Scientist: Which surface of the target does the binder cover?

Colleague: The target is a KilA-N DNA-binding domain-containing protein from Spiribacter. The binder, a helical minibinder of 72 residues, lays its first helix across a patch of helix, strands and loops, where hydrophobic side chains lie among charged and polar ones. All structures and binding effects here are computed, not measured.

Scientist: The target sequence is MNPPGTALYRHRGVDVATLRQLDQWAAAPKGTAFRAFKRCQAGLVEERDFFVEPIDAPSDAAAAALIERLRADGRLYPSSHVAILLSRAACSRLQVMPGSDGR

The starting binder, our first baseline, is MSSSRRLAYWFLEEVQDYIDWVEDDPKNPEDKELYKEDAEEIYRDFARKIDPDDEYYPEVEELFFEAFEKVR

Predicted complex (target, then binder):
Amino acid sequence: MNPPGTALYRHRGVDVATLRQLDQWAAAPKGTAFRAFKRCQAGLVEERDFFVEPIDAPSDAAAAALIERLRADGRLYPSSHVAILLSRAACSRLQVMPGSDGR
Amino acid sequence: MSSSRRLAYWFLEEVQDYIDWVEDDPKNPEDKELYKEDAEEIYRDFARKIDPDDEYYPEVEELFFEAFEKVR
């Protein structure tokens, strides 16, 4: 069951979620959404379906502010080097679920 | 941001995911040393793809070194 009020963030006019959110919504181990993302990547378009923001070198001030909020809200894994931000449609295409990466 | 820097950040995430996946794999808990060797090989393969003439090459090497510190 997804958390109430499905927490989405706004990035460049798009509602986005992080990979950690997808793992948590699916009750899946860390990395499940990332591996699903890699599997689907050929069919996804950067700057439309997903965005990539280096956590310690965000692309602009708005991205930096978003990273700060994501950290404060616990939406990023501590070991992550990038925030991969997925549109609502991209999240649906990944179909993240427990065991989807063979664990 | 240059192509090499973007690739380095992507690589850092892939190496970290690999290490986390293998260390957390209930099938092979005793193979931790082999996991680190595999991550080092992935790192070396990636390093061969970076343009040594890229003006940000030293910064990219530092990012790779940071990733390597995480697998040590």

Is a binder variant with Met1 to Ser, Arg6 to Lys, Glu13 to Asp and Glu14 to Gln predicted to strengthen or weaken binding?

Colleague: Predicted to weaken it. In the baseline, Met1 rests on the target's Pro54, Arg6 pairs with its Glu46, Glu13 hydrogen-bonds to its Ser80 and His81, and Glu14 lies against its Phe34 and Lys38. The variant has no reliable pose, so I cannot single out a cause.

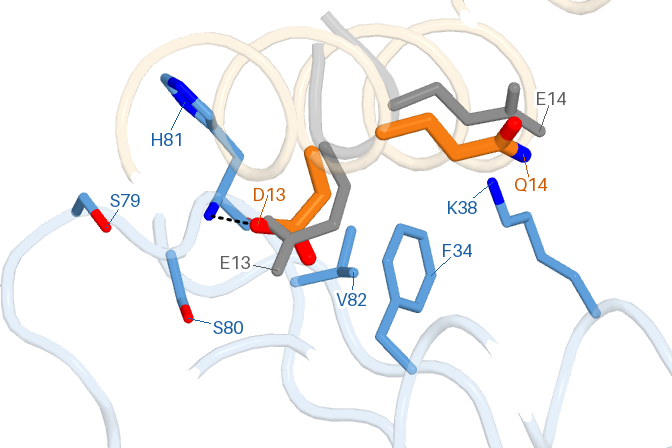
Glu13 to Asp and Glu14 to Gln near target Phe34, Lys38 and His81, with old side chains gray, new ones orange and target residues blue. These views use one predicted model apiece and draw its polar contacts as dashes; the text follows the consensus of the predictions, so the two can differ.

Scientist: True or false: Ser4 to Leu with Leu34 to Glu strengthens binding.

Colleague: False; predicted binding gets weaker. Neither binder position has a steady target contact in the baseline, and the variant's placement is uncertain. Charging a leucine position might disturb the binder's fold, but that is conjecture.

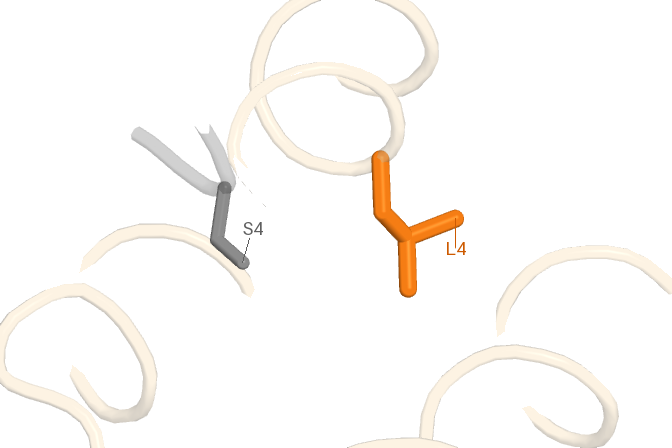
Ser4 to Leu, laid onto the baseline pose, with no target residue close enough to draw.

Scientist: After Arg6 to Lys alone, does binding go down?

Colleague: No, it is predicted to go up, and this becomes the baseline. Lysine keeps the salt bridge to the target's Glu46 and adds packing against its Val52 and Pro54. I infer that the slimmer side chain fits this hydrophobic spot better while still delivering a positive charge.

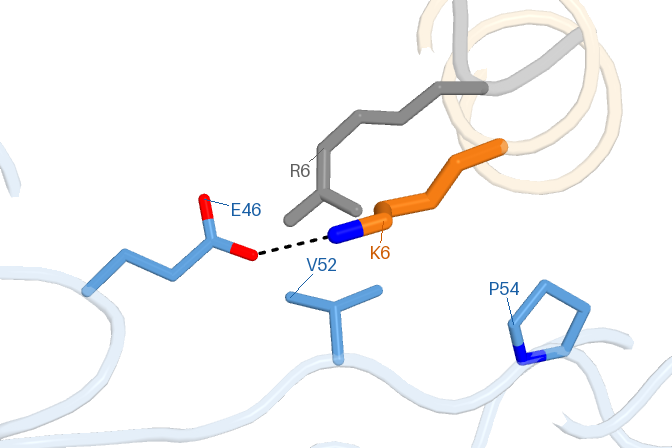
Arg6 to Lys beside target Glu46, Val52 and Pro54.

Scientist: With Glu13 to Asp, Glu14 to Gln, Asp17 to Gln and Trp21 to Met, is the binder a weaker or stronger partner?

Colleague: Stronger, the prediction says, so all four carry forward. The shorter Asp13 hydrogen-bonds to the backbone of both His81 and Val82 on the target. Gln14 trades a salt bridge with target Lys38 for a hydrogen bond, and Gln17 gives up bridges to target Arg35 and Lys38 but stays on Phe34. Met21 leaves the target's tail and covers its Gly31, Phe34 and Arg35. Close fit may matter more here than exposed charge pairs, though no mutation is isolated.

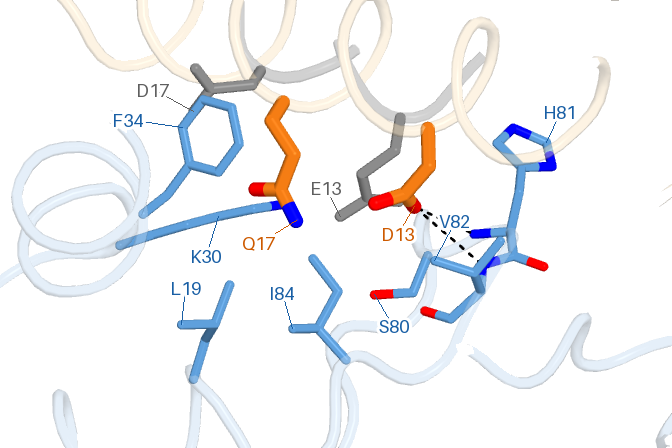
Glu13 to Asp and Asp17 to Gln near target Phe34, His81 and Val82.

Scientist: Does the variant with Trp10 to Met and Asp31 to Gln retain less affinity than the baseline?

Colleague: Yes, far less is predicted. Met10 touches the same target residues as tryptophan, Phe37, Val52 and Ile84, but has no broad ring to cover them. Gln31 loses the salt bridge to the target's Arg103. Either change could be responsible.

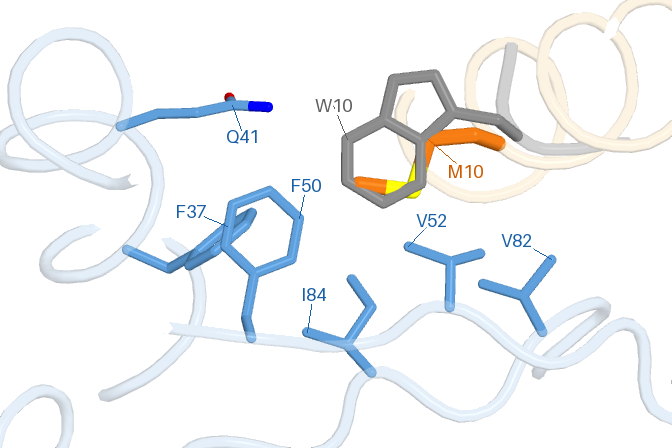
Trp10 to Met among target Phe37, Val52 and Ile84.

Scientist: Should Lys6 to Arg, Leu12 to Met, Gln16 to Glu and Asp31 to Ser together be considered a downgrade?

Colleague: Yes, a large predicted downgrade. Arg6 keeps target Glu46 but loses the salt bridge that lysine now also makes with Glu47. Ser31 cannot pair with target Arg103. Met12 and Glu16 keep their predecessors' contacts around target His81, so the lost charge pairs are the more visible suspects.

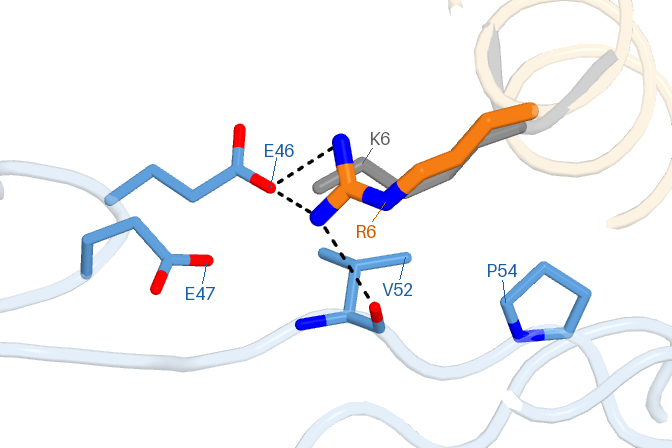
Lys6 to Arg beside target Glu46, Glu47, Val52 and Pro54.

Scientist: Are Asp25 to Gln and Lys36 to Arg together predicted to strengthen or weaken binding?

Colleague: Predicted to weaken it. Neither binder position touches the target steadily before or after, so the contacts offer no explanation.

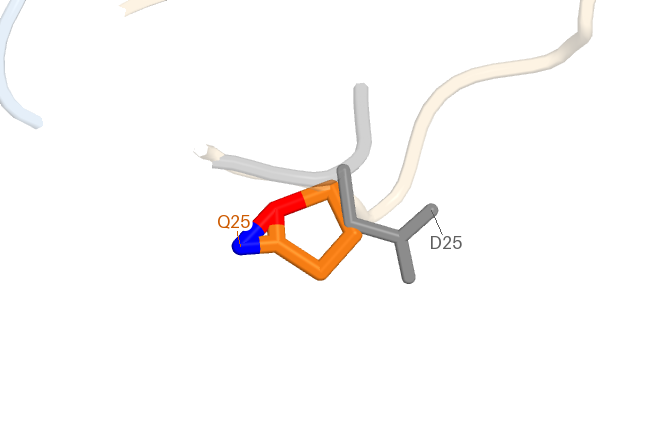
Asp25 to Gln, with no target residue close enough to draw.

Scientist: True or false: Glu33 to Ala with Asp38 to Glu strengthens binding.

Colleague: False; predicted binding is essentially unchanged, and the baseline stays. Both sit on the binder's second helix, off the interface. A hydrogen bond from binder Tyr35 to target Arg35 disappears at no apparent cost.

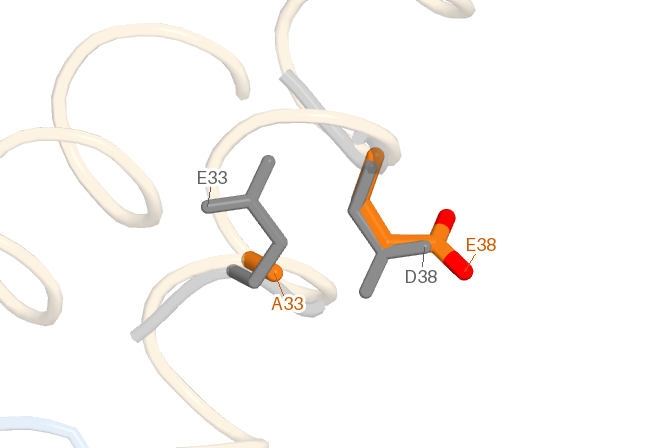
Glu33 to Ala and Asp38 to Glu, with no target residue close enough to draw.

Scientist: After Lys6 to Ile, Gln14 to Lys, Tyr18 to Phe and Tyr35 to Leu, does binding go down?

Colleague: Yes, it drops steeply in the prediction, and no dependable pose emerges. Isoleucine cannot replace lysine's salt bridges, and Lys14 would put a positive charge beside the target's Lys38. The tyrosines, which lay against target Phe34 and Arg35, also lose their hydroxyls. The causes cannot be separated.

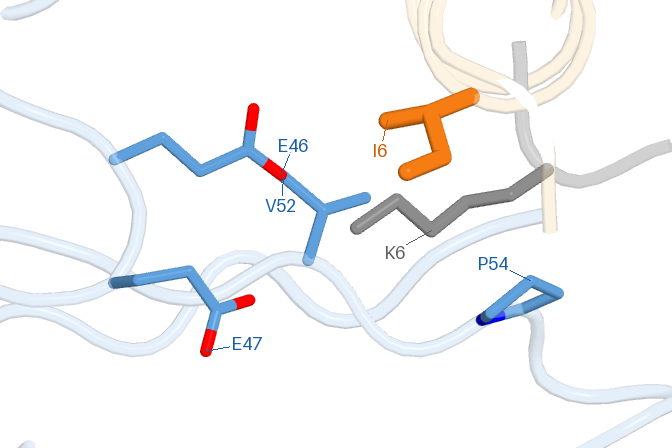
Lys6 to Ile near target Glu46, Glu47, Val52 and Pro54.

Scientist: Do Lys6 to Arg, Gln16 to Asn, Tyr18 to Trp and Asp31 to Lys make a weaker or stronger partner?

Colleague: Much weaker, by prediction, with the binding position unresolved. Lys31 reverses the charge that paired with target Arg103, and Arg6 undoes an earlier gain. Asn16 has less reach toward target Ser79 and His81, while Trp18 adds bulk by target Phe34. Any of these might contribute.

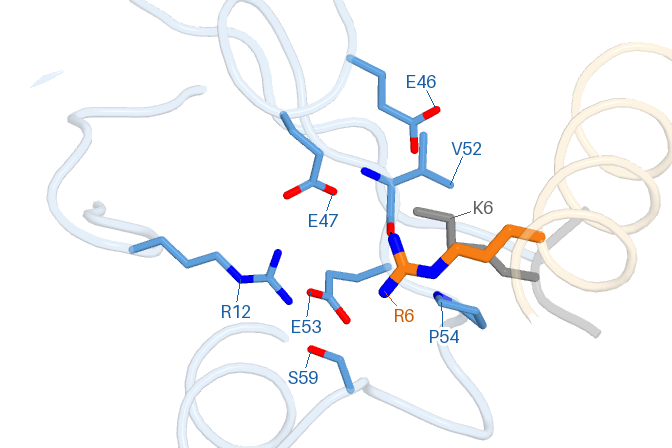
Lys6 to Arg near target Glu46, Glu47, Val52 and Pro54.

Scientist: Does Tyr35 to Arg alone leave less affinity than the baseline?

Colleague: Yes, much less is expected. The binder's tyrosine lies against the target's Arg35 and hydrogen-bonds to it and to Arg103, whereas the new arginine makes no steady contact. A positive charge probably sits poorly facing those arginines.

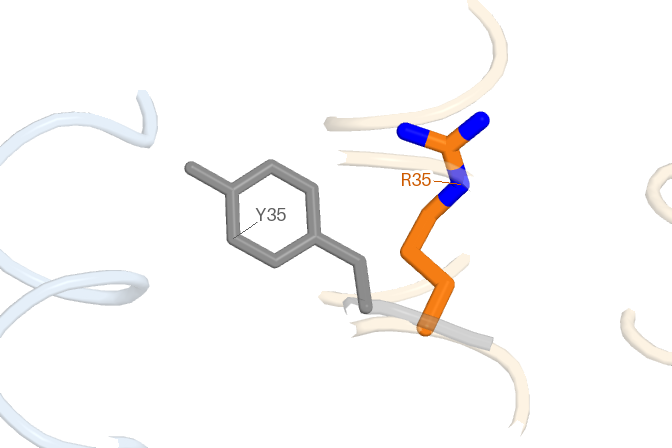
Tyr35 to Arg, with the old binder laid onto the new pose and no target residue close enough to draw.

Scientist: Is the variant with Arg5 to Lys, Trp10 to Phe, Asp24 to Asn and Tyr35 to Met a downgrade?

Colleague: No, a lateral move in the prediction, so it is not kept. Phe10 holds tryptophan's contacts and adds target Phe50. Lys5 and Asn24 lose only glancing contacts, and Met35 just brushes target Arg35. Gains and losses may cancel, but tyrosine's hydrogen bonds look dispensable, which supports charge as the trouble with arginine there.

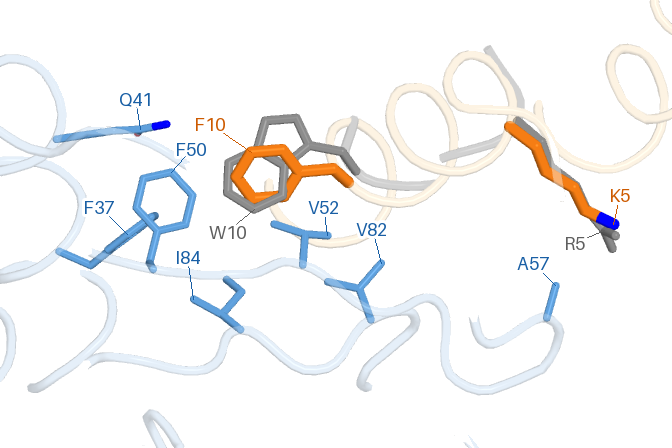
Trp10 to Phe and Arg5 to Lys near target Phe37, Phe50, Val52 and Ala57.

Scientist: Are Lys6 to Arg, Tyr9 to Leu, Leu12 to Ala and Gln17 to Glu predicted to strengthen or weaken binding?

Colleague: Predicted to weaken it greatly. Arg6 loses target Glu47 and Pro54, although Leu9 now rests on that proline. Ala12 still meets target His81, with less surface to offer, and Glu17 puts a charge against target Phe34. The penalty may be shared.

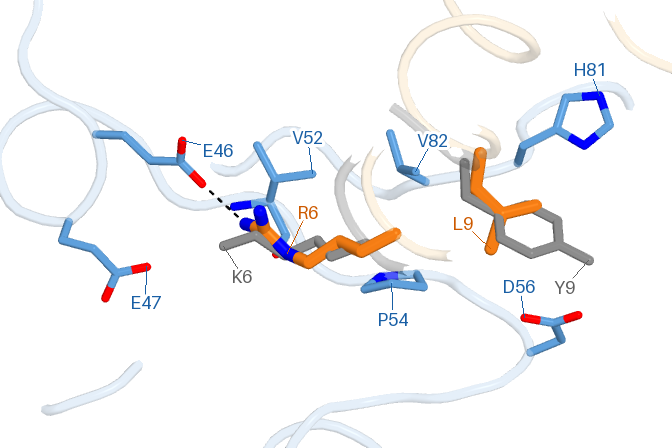
Lys6 to Arg and Tyr9 to Leu near target Glu46, Glu47, Val52 and Pro54.

Scientist: True or false: Arg5 to Glu, Lys6 to Arg, Leu12 to Ala and Asp24 to Ala strengthen binding.

Colleague: False; modelled binding gets weaker. Arg6 gains a hydrogen bond to the backbone of target Val52 but loses lysine's packing and its bridge to Glu47. Ala12 stays on target His81, and positions 5 and 24 give up only faint contacts. This fits a preference for Lys6 without isolating it.

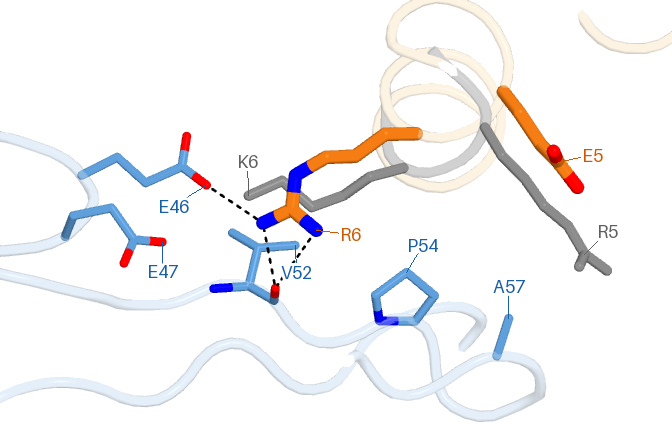
Lys6 to Arg and Arg5 to Glu near target Glu46, Glu47, Val52 and Ala57.

Scientist: After Asp13 to Lys, Gln17 to Trp, Asp24 to Asn and Asp31 to Pro, does binding go down?

Colleague: Yes, sharply in the prediction, with no trustworthy pose. Lysine cannot accept backbone hydrogen bonds from the target's His81 loop as aspartate can. Trp17 may crowd target Phe34, and Pro31 removes the partner of target Arg103. Asp24 had little contact to lose.

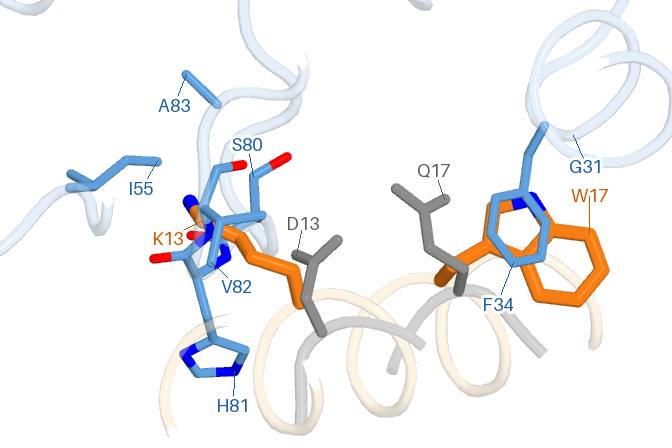
Asp13 to Lys and Gln17 to Trp, laid onto the baseline pose near target Phe34, His81 and Val82.

Scientist: With Ser3 to Glu and Trp10 to Phe, is the binder a weaker or stronger partner?

Colleague: Stronger, it appears from the prediction, and both mutations enter the baseline. Phe10 again adds target Phe50 to Phe37, Val52 and Ile84, suggesting that the smaller ring seats well. Glu3 lies near the target's like-charged Glu46, which explains no gain. Still, the earlier Phe10 variant only broke even, so phenylalanine cannot take sole credit.

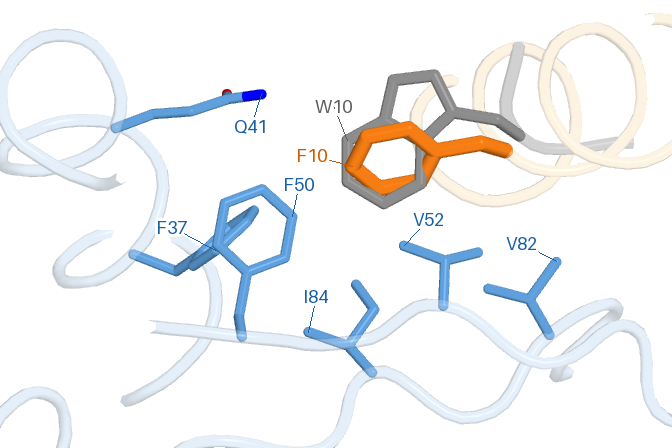
Trp10 to Phe among target Phe37, Phe50, Val52 and Ile84.

Scientist: Does Asp38 to Glu with Pro58 to Ser retain less affinity than the baseline?

Colleague: No, about the same is predicted, and neither is adopted. They sit on the binder's second and third helices, without steady target contact before or after.

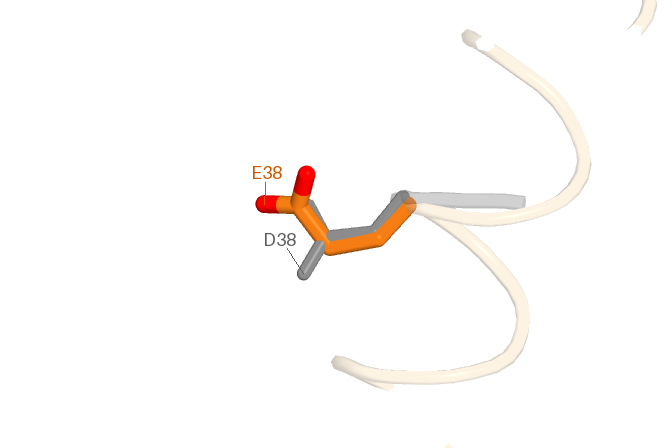
Asp38 to Glu, with no target residue close enough to draw.

Scientist: Should Arg5 to Lys, Lys6 to Arg, Phe10 to His and Asp13 to Leu count as a downgrade?

Colleague: Yes, a severe predicted downgrade, and the pose is uncertain. His10 would bring a polar ring into the target's hydrophobic patch, and Leu13 has no side-chain oxygen for the loop backbone. With Lys6 also replaced, several anchors change at once, while position 5 had only grazed target Ala57.

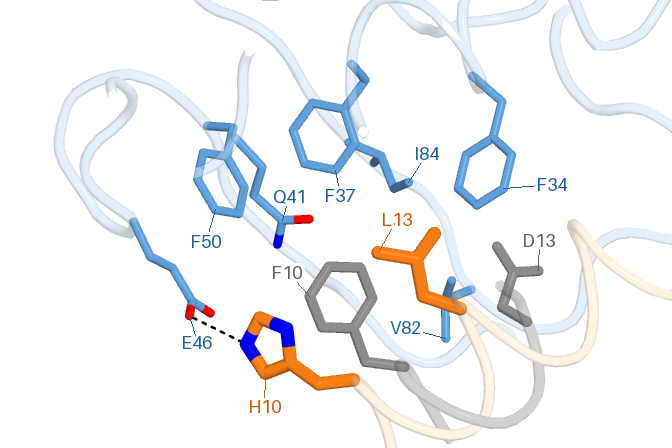
Phe10 to His and Asp13 to Leu near target Phe37, Phe50, Val82 and Ile84.

Scientist: Are Lys6 to Arg, Asp13 to Glu, Asp20 to Asn and Tyr35 to Arg predicted to strengthen or weaken binding?

Colleague: Predicted to weaken it substantially. Glu13 keeps the backbone hydrogen bonds and adds one to target Ser80. However, Asn20 loses the salt bridge to target Lys30, Arg6 loses target Glu47 and Pro54, and the binder's new Arg35 makes no steady contact. That last mutation was very costly alone, so this says little against Glu13.

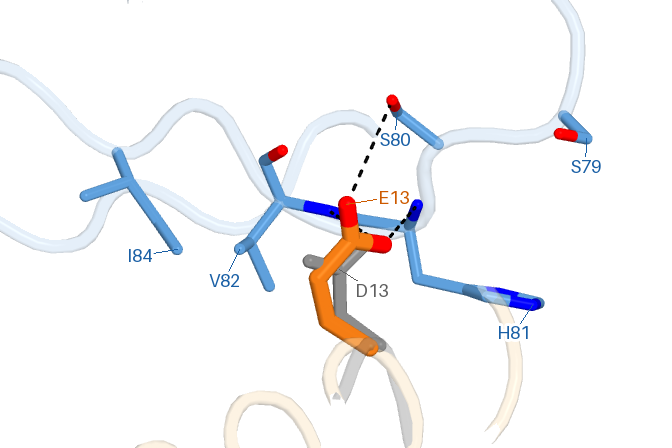
Asp13 to Glu beside target Ser80, His81 and Val82.

Scientist: Which design comes out best overall?

Colleague: The one carrying Ser3 to Glu, Arg6 to Lys, Trp10 to Phe, Glu13 to Asp, Glu14 to Gln, Asp17 to Gln and Trp21 to Met. It is predicted to bind far better than the start, with a confidently modelled interface. Its sequence is MSESRKLAYFFLDQVQQYIDMVEDDPKNPEDKELYKEDAEEIYRDFARKIDPDDEYYPEVEELFFEAFEKVR

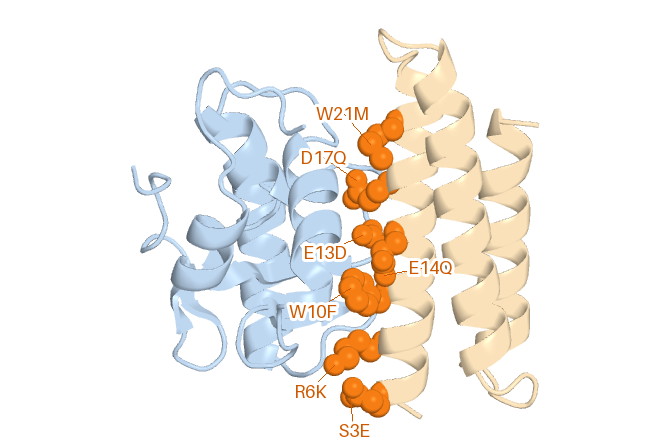
The final complex, target pale blue and binder pale orange, with side chains that differ from the start as orange spheres.

Scientist: So what does this target want from a binder?

Colleague: The predictions favor an interface carried by the first helix. At binder position 6, lysine beats arginine, reaching the target's Glu46 and Glu47 while lying on Val52 and Pro54. Position 10 suits a hydrophobic aromatic ring, with phenylalanine contacting target Phe37, Phe50, Val52 and Ile84. Position 13 suits an acid, aspartate in the best design, for the backbone of target His81 and Val82.

The binder's uncharged Gln14, Gln17, Tyr18 and Met21 surround target Phe34, its Leu12 and Gln16 cover target His81, and its Asp20 pairs with target Lys30. Most of these preferences rest on grouped mutations.

The clearest thing to avoid is arginine at binder position 35, facing the target's arginines. The predictions also disfavor variants that remove the charge at 6, the acid at 13 or the hydrophobic ring at 10. Every variant replacing binder Asp31 fares much worse too, though it never changes alone and is not among the final design's steady contacts.